The target was the multiple antibiotic resistance protein MarA from Enterobacterales.

Target sequence: MTTFTKDVINDIISWIEVNIDTPLSVQCVAEYSGYSKWHLQRIFKKETGLTLGKYIRNRKLTLIAQNLKNSNEPILSLACRYGFESQQSFTRSFTHYFSVSPHRYRTSDFRAEYKYIHQPSSPGRNRPVTKI

Starting binder, a 64-residue minibinder: LSEEEIEEIDERLEARFEREYQRLLRRNGGKVSARQRRRLERARARDYAREVRRRAARRARRAA

Folding the sequences together gives this model.
Amino acid sequence: MTTFTKDVINDIISWIEVNIDTPLSVQCVAEYSGYSKWHLQRIFKKETGLTLGKYIRNRKLTLIAQNLKNSNEPILSLACRYGFESQQSFTRSFTHYFSVSPHRYRTSDFRAEYKYIHQPSSPGRNRPVTKI
Amino acid sequence: LSEEEIEEIDERLEARFEREYQRLLRRNGGKVSARQRRRLERARARDYAREVRRRAARRARRAA
């Protein structure tokens, strides 16, 4: 079932996915949506179950995990492209989230599960989740 | 403002903008462009801010 608020959140998610490989912040999303950061995070968590910051970080880590398997791009290059300030910070976040280092993830048979927090319908449908 | 007042504002604006959105969908054959939706979303954000200010002003008058 489609409601205005769900469609708005889906638009926000779609915009995030288009911009996920940049230094994207909660402030950037607030400016896009027109809500204050407080109100945006409130409605986003209510609709999705995650804070906006956690959603963005988890999505970046998931896409990097896909790139680790599908390319030979250096880990530092991936971390930088998605806006992590250092390889050390990225490695810490990745290992915390997946329980394995980025290097080991790349060399293993294990594949990270994708997060399915996204809208099912509308013109701004879940493009980046299924496309690289 | 209290959590109850915030929830009341949220509920009222959600209902109003849901009706407006459904009206827009019917006029456009079941589709609304991302631009139209963004305009409506920004209008809701402005009305929310206005209502918060209005209630804060009313509360200040009672306290005086």

All structures and binding outcomes here were predicted from computed models, and none was measured.

## Mutant 1: D10E+A34V+E41A

The interaction made by D10E+A34V+E41A was predicted to gain strength over the starting design. On the binder's first helix, Glu10 kept the salt bridge to target Arg42 and added packing against it, but lost Asp10's hydrogen bond to target His39. On the second helix, Val34 reached target Asp11, while Ala41 still touched target Val8 but gave up Tyr35. Removing a charge from beside those hydrophobic side chains may have helped, although no mutation was tested alone. This mutant became the baseline.

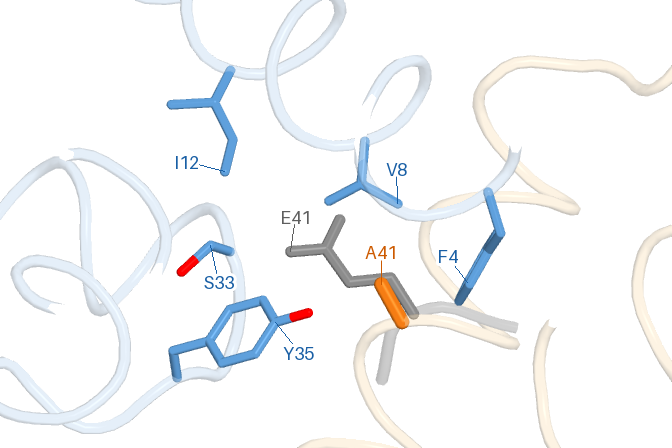
E41A near target Phe4, Val8, Ser33 and Tyr35, with the old side chain in gray, the new one in orange and target residues in blue. Each close-up shows one of several predicted models, with close polar atoms joined by dashes; the discussion ignores those that don't recur across predictions.

## Mutant 2: A45N+A49E

A45N+A49E was classed as affinity-enhancing in the prediction. Binder Ala45, on the second helix, had packed against target Tyr35. Asn45 lay against target Ser36 and hydrogen-bonded to its backbone, which a methyl side chain cannot do. Binder position 49 had no steady contact before or after. The new bond was a plausible source of the gain, and both mutations were carried forward.

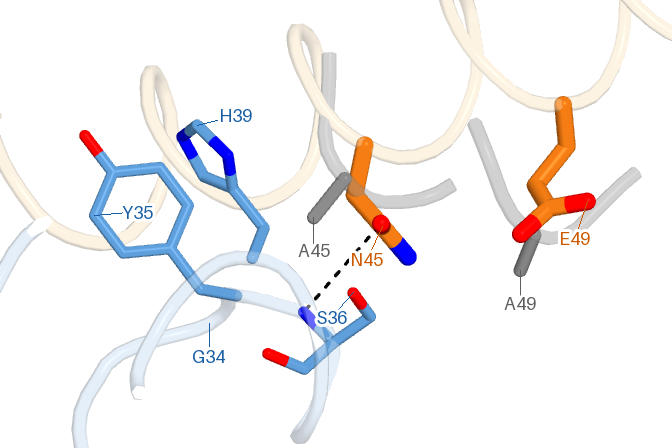
A45N+A49E beside target Gly34, Tyr35, Ser36 and His39.

## Mutant 3: E10D+E14A+F17S

The E10D+E14A+F17S binder was predicted to bind about as well as the baseline. Binder Asp10 kept the salt bridge to target Arg42 but no longer reached Trp38. Ala14 lost its contact with target Thr2, and Ser17 still touched target Phe4. New salt bridges from binder Glu3 and Glu7, to target Arg42 and Lys46 respectively, may have offset the losses. The baseline was kept.

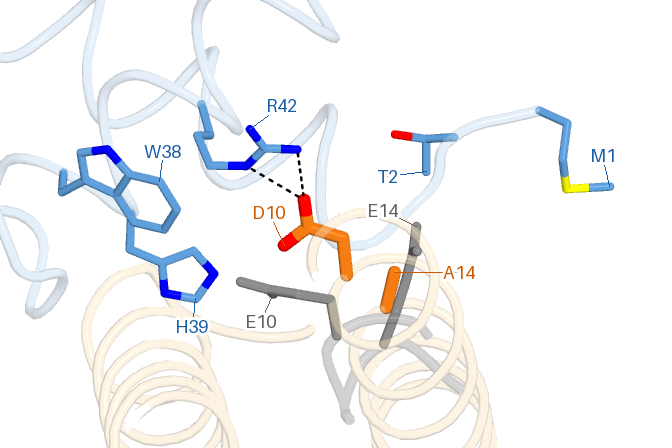
E10D+E14A with target Thr2, Trp38, His39 and Arg42.

## Mutant 4: E14Q+L25K

Predicted binding after E14Q+L25K was essentially the same. Binder Gln14 exchanged packing on target Thr2 for a glancing contact with Thr5. Lys25, replacing a leucine with no steady contact, only brushed target Met1, Thr2 and Asp7. Both first-helix positions seemed peripheral, and neither mutation was retained.

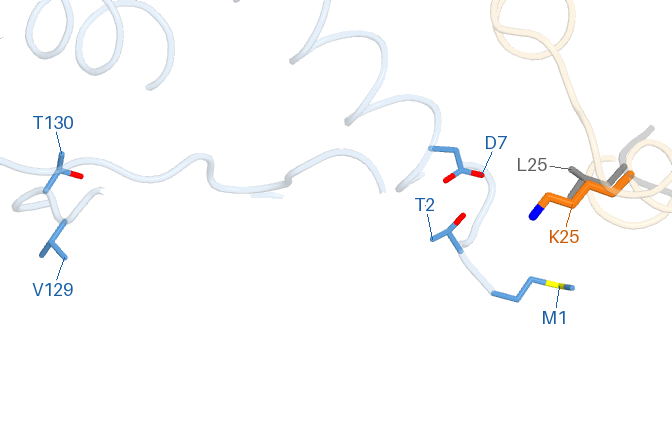
L25K near target Met1, Thr2 and Asp7.

## Mutant 5: E18L+Q22Y

Under E18L+Q22Y, predicted affinity fell sharply, and the binder could not be placed reliably on the target. Binder Glu18 had hydrogen-bonded to target Thr3 and to the backbone of Thr3 and Phe4, whereas Gln22 had only grazed Thr3. Leucine cannot accept hydrogen bonds, making position 18 the likelier cause, though the pair did not isolate it. The baseline stayed.

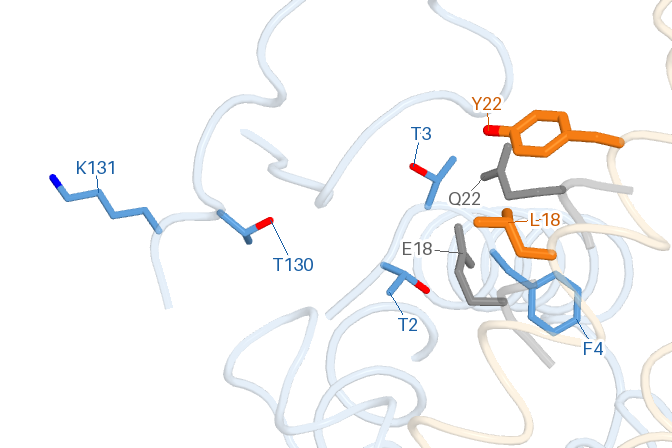
E18L+Q22Y beside target Thr2, Thr3 and Phe4.

## Mutant 6: E7D

The modelled interaction of E7D kept roughly the baseline's strength. Binder Glu7 had no steady contact, and Asp7 formed a salt bridge with target Arg42. That arginine was already paired with binder Glu10, so another acidic partner may have added little. The mutation was not kept.

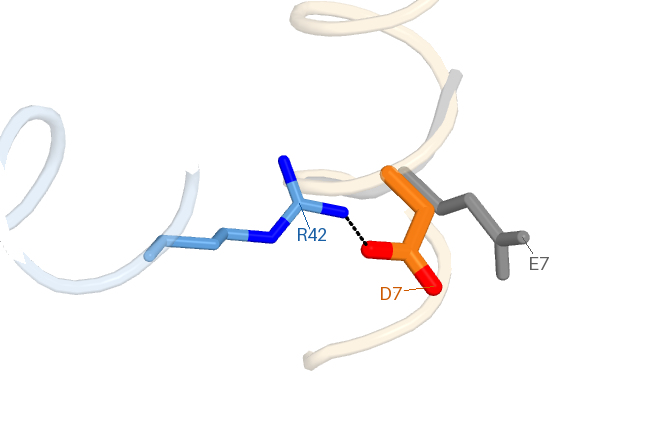
E7D with target Arg42.

## Mutant 7: E18Y

E18Y was predicted to be strongly affinity-reducing, and gave no trustworthy binding pose. This time the binder's Glu18 was replaced alone. Its carboxylate suited the exposed backbone NH groups near the target's N-terminus, and a bulky phenol probably could not reproduce those bonds. Mutant 5 fitted the same explanation. Glu18 stayed.

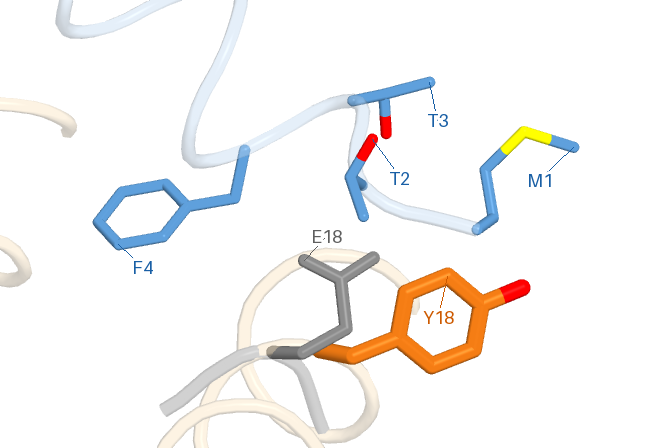
E18Y beside target Met1, Thr2, Thr3 and Phe4.

## Mutant 8: E14Q

E14Q was no different from the baseline in predicted binding. As in mutant 4, binder Gln14 left target Thr2 and just skimmed Thr5. With alanine also tolerated in mutant 3, neither the charge nor the length of this side chain appeared important. The baseline was unchanged.

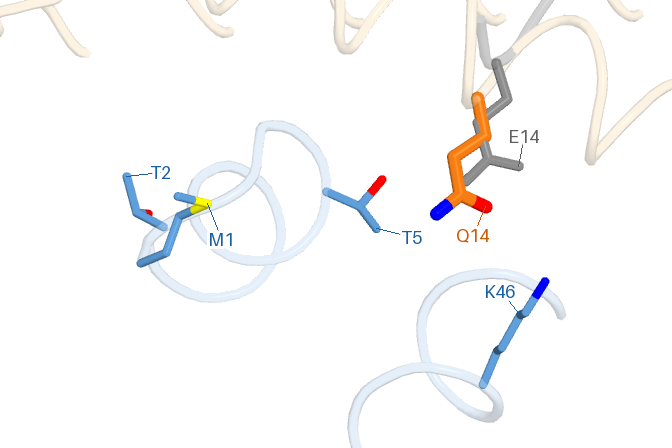
E14Q with target Met1, Thr2, Thr5 and Lys46.

## Mutant 9: R44E

Binding after R44E was predicted to be stronger. Arg44, on the binder's second helix, had packed against target Tyr35 and His39. Glu44 kept both contacts and added a hydrogen bond to Tyr35, whose hydroxyl is a good donor for a carboxylate. That bond may have driven the gain, though contacts also shifted along the first helix, where binder Glu3, Ile6 and Glu10 gained contacts with target Arg42. This mutant became the baseline.

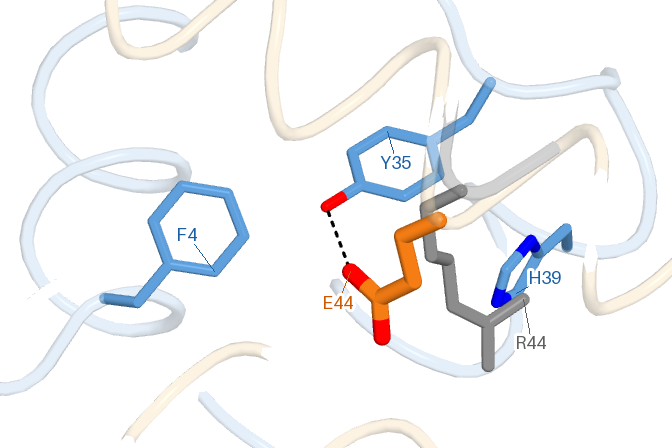
R44E with target Phe4, Tyr35 and His39.

## Mutant 10: Y21Q+Q22E+Y48R

With Y21Q+Q22E+Y48R, computed affinity dropped steeply, and the binder shifted on the target. Binder Tyr21 had covered target Thr3, Phe4 and Asp7 and hydrogen-bonded to Asp7, but Gln21 touched only Phe4. Glu22 lost the bond to the backbone of target Thr2. Binder Arg48 bonded to target His39 but gave up Tyr48's packing on Trp38. Losing two aromatic rings was a plausible cause, although the effects could not be separated. None was retained.

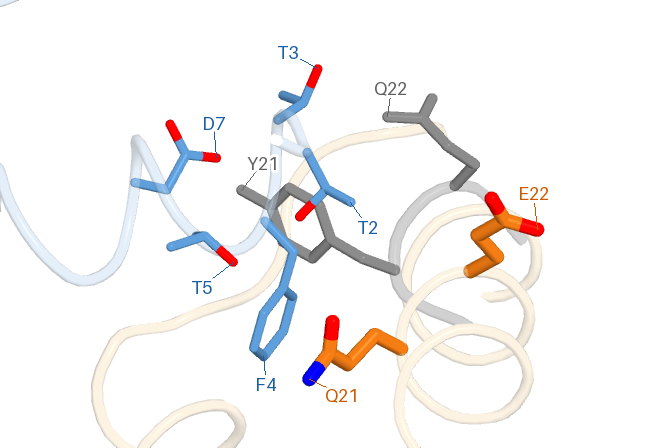
Y21Q+Q22E near target Thr2, Thr3, Phe4 and Asp7.

## Mutant 11: N45A

The interaction made by N45A lost predicted strength against the baseline. By now, binder Asn45 packed on target Tyr35 and Ser36 and hydrogen-bonded to both the Ser36 backbone and His39. Alanine kept only the Tyr35 contact. This single reversion supported a role for the amide in the gain of mutant 2, and Asn45 stayed.

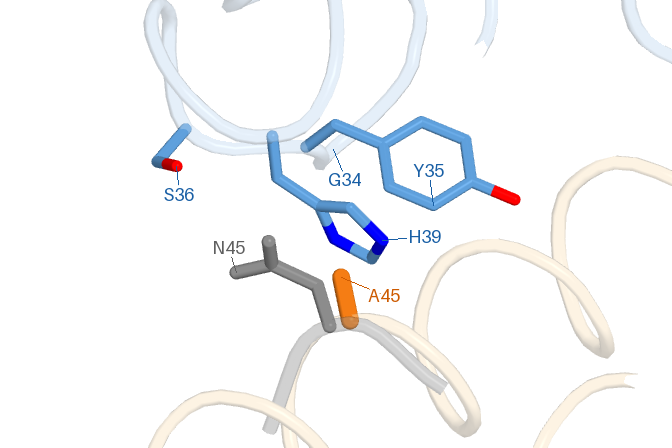
N45A beside target Gly34, Tyr35, Ser36 and His39.

## Mutant 12: E14N+R38L+L40V

The prediction classed E14N+R38L+L40V as affinity-neutral. In this baseline, binder Glu14 paired with target Lys46 but also lay near the like-charged Glu47, so trading both for Asn14's contact with Thr2 may have cost little. Binder Leu38 kept the packing on target Tyr32 without Arg38's bond to its backbone, and Val40 still reached target Phe4. The baseline was kept.

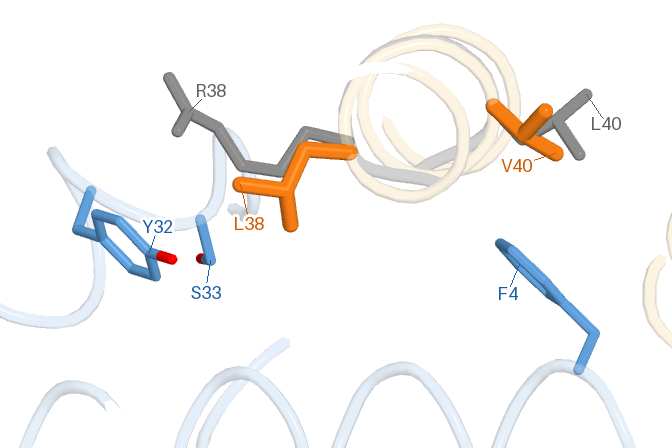
R38L+L40V with target Phe4, Tyr32 and Ser33.

## Mutant 13: E3R

E3R was predicted to be neither a stronger nor a weaker binder. Glu3, near the start of the binder's first helix, had formed a salt bridge with target Arg42, while Arg3 made no steady contact. That bridge had come and gone in earlier models and was apparently dispensable. The mutation was not adopted.

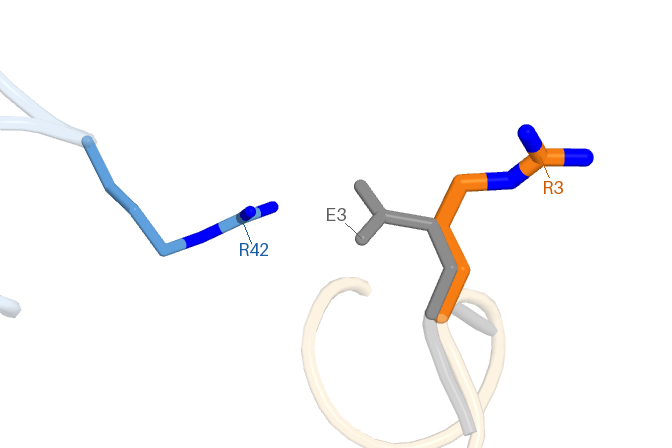
E3R with target Arg42.

## Mutant 14: R38A

Modelled binding after R38A was about the same. Binder Ala38 lost both the packing and the backbone hydrogen bond to target Tyr32. Together with mutant 12, this suggested that the contact contributed little, perhaps because an exposed arginine bonds to water almost as well. The baseline stood.

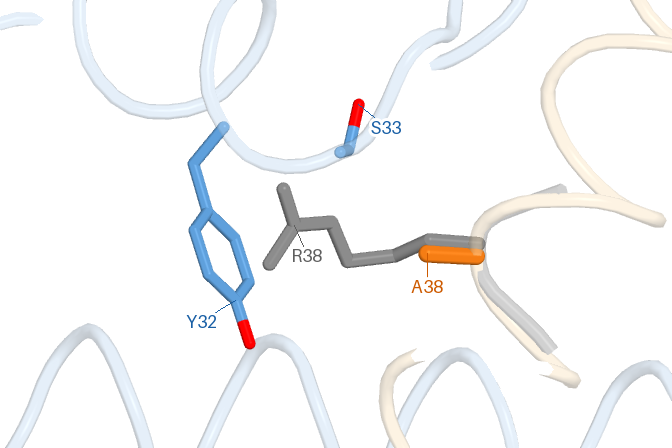
R38A near target Tyr32 and Ser33.

## Mutant 15: R37Y

Under R37Y, predicted affinity moved far downward, and no dependable pose emerged. Unlike its neighbour, binder Arg37 had lain across target Phe4, Asp7 and Val8 and ended in a salt bridge with Asp11. Tyrosine offered neither the flexible chain nor the positive charge that seemed to suit this partly hydrophobic, partly acidic helix face. Arg37 stayed.

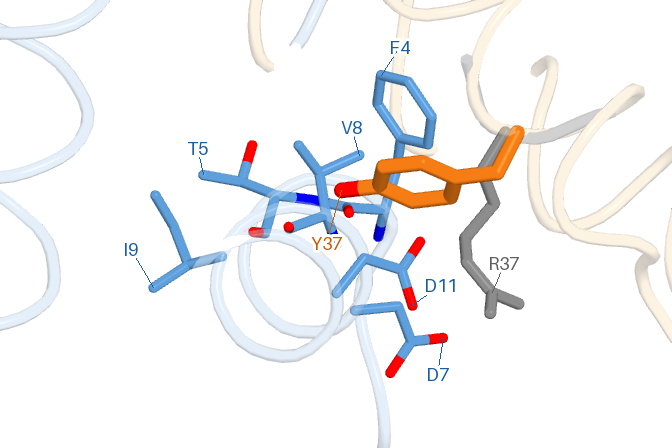
R37Y laid onto the baseline pose, with target Phe4, Asp7, Val8 and Asp11.

## Mutant 16: E7Q+A41L

The interaction made by E7Q+A41L was predicted to be far weaker than the baseline's. Binder Gln7 lost only a faint contact with target Arg42. Leu41 touched target Phe4, Val8, Ser33 and Tyr35, where alanine had touched only Tyr35, but binder Glu44 lost its bond and packing with that tyrosine. Leucine may have crowded the site and disturbed the better interaction, though it was not tested alone. Both mutations were dropped.

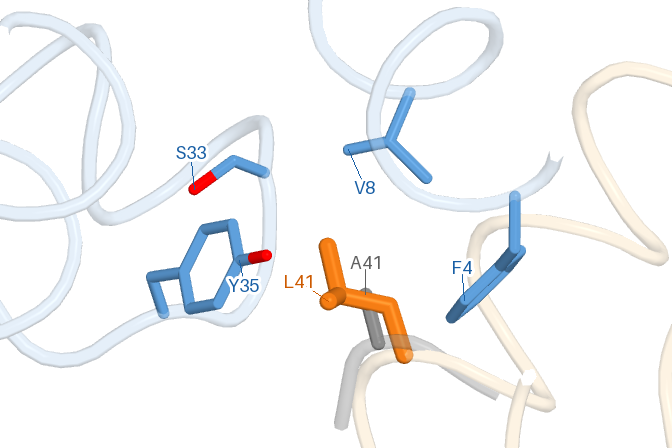
A41L among target Phe4, Val8, Ser33 and Tyr35.

## Mutant 17: E7A+L40E

E7A+L40E came out as affinity-neutral in the model. Binder Ala7 grazed target Arg42 as glutamate had, and Glu40 packed against target Phe4 as leucine had, probably through its methylene groups. The tolerance at position 7 also pointed towards Leu41 as the trouble in mutant 16. The baseline was unchanged.

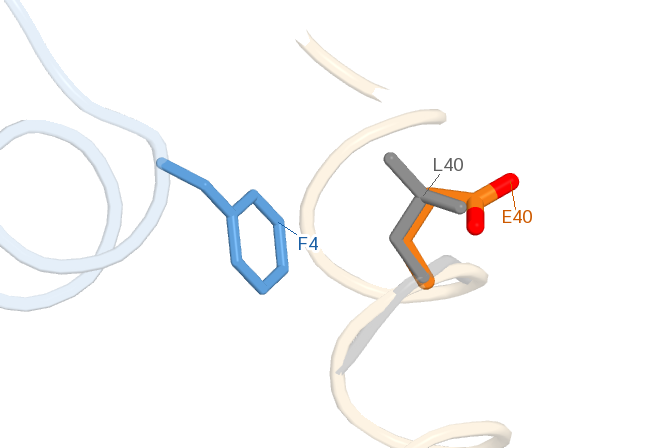
L40E beside target Phe4.

## Mutant 18: Y21I+N45Y

Y21I+N45Y was predicted to be a much weaker binder, with no credible placement on the target. Binder Ile21 lacked the ring and hydroxyl that had engaged target Thr3, Phe4 and Asp7. Tyr45 replaced the compact amide bonded to target Ser36 and His39. Either change could have been responsible, and neither was kept.

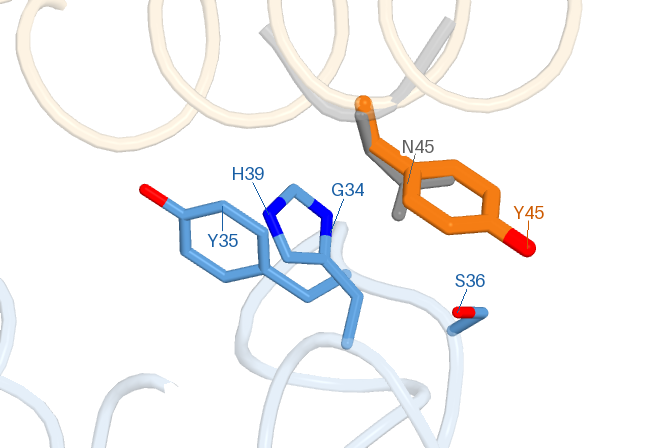
N45Y laid onto the baseline pose, with target Gly34, Tyr35, Ser36 and His39.

## Mutant 19: L40F+N45W

Predicted binding after L40F+N45W was far weaker. Binder Phe40 still packed on target Phe4. Trp45 touched target Ser36, Trp38 and His39 but made neither of asparagine's hydrogen bonds. Every replacement for Asn45 had accompanied a loss, suggesting that those bonds mattered more than bulk, although Phe40 could also have contributed. The baseline stayed.

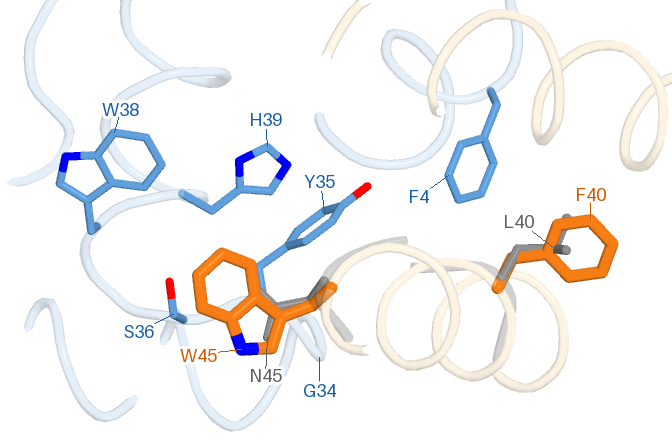
L40F+N45W with target Phe4, Tyr35, Ser36, Trp38 and His39.

## What the predictions favored

The best design was mutant 9, carrying D10E+A34V+E41A+R44E+A45N+A49E. It had a confidently modelled interface and was predicted to bind far better than the starting design.

Final binder: LSEEEIEEIEERLEARFEREYQRLLRRNGGKVSVRQRRRLARAENRDYEREVRRRAARRARRAA

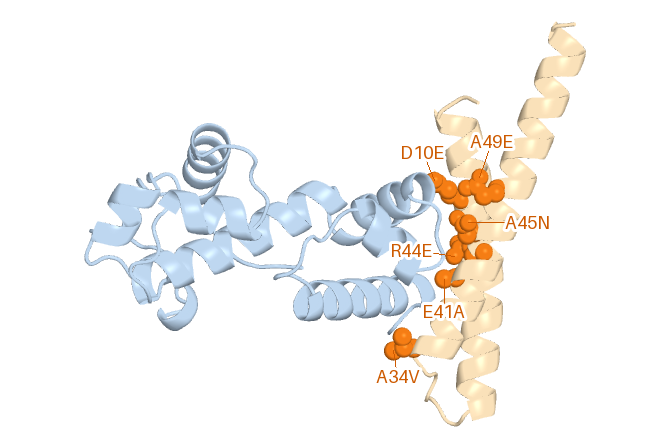
The whole final complex, with the target in pale blue, the binder in pale orange and side chains differing from the start as orange spheres.

Along the target's N-terminal stretch, the predictions favored a carboxylate at binder position 18 for the backbone around Thr3 and Phe4, and an arginine at 37 to cross the helix and pair with Asp11. They also favored keeping binder Tyr21 against target Phe4 and Asp7, and Tyr48 against target Trp38 and His39, although those tyrosines were changed only in combinations.

Around target Tyr35, Ser36 and His39, the predictions favored well-placed hydrogen bonds from binder Glu44 and Asn45, with a small Ala41 alongside. An acid at binder position 10 consistently paired with target Arg42, while further acids nearby seemed to add little. Binder positions 3, 7, 14, 17, 25, 38 and 40 each tolerated substitution, some only tested alongside other mutations.

The changes to avoid were hydrophobic or aromatic replacements at binder positions 18, 37 and 45, loss of the two tyrosines, and probably extra bulk at 41. Larger side chains sometimes touched more of MarA, but the predictions favored those that preserved its specific polar contacts.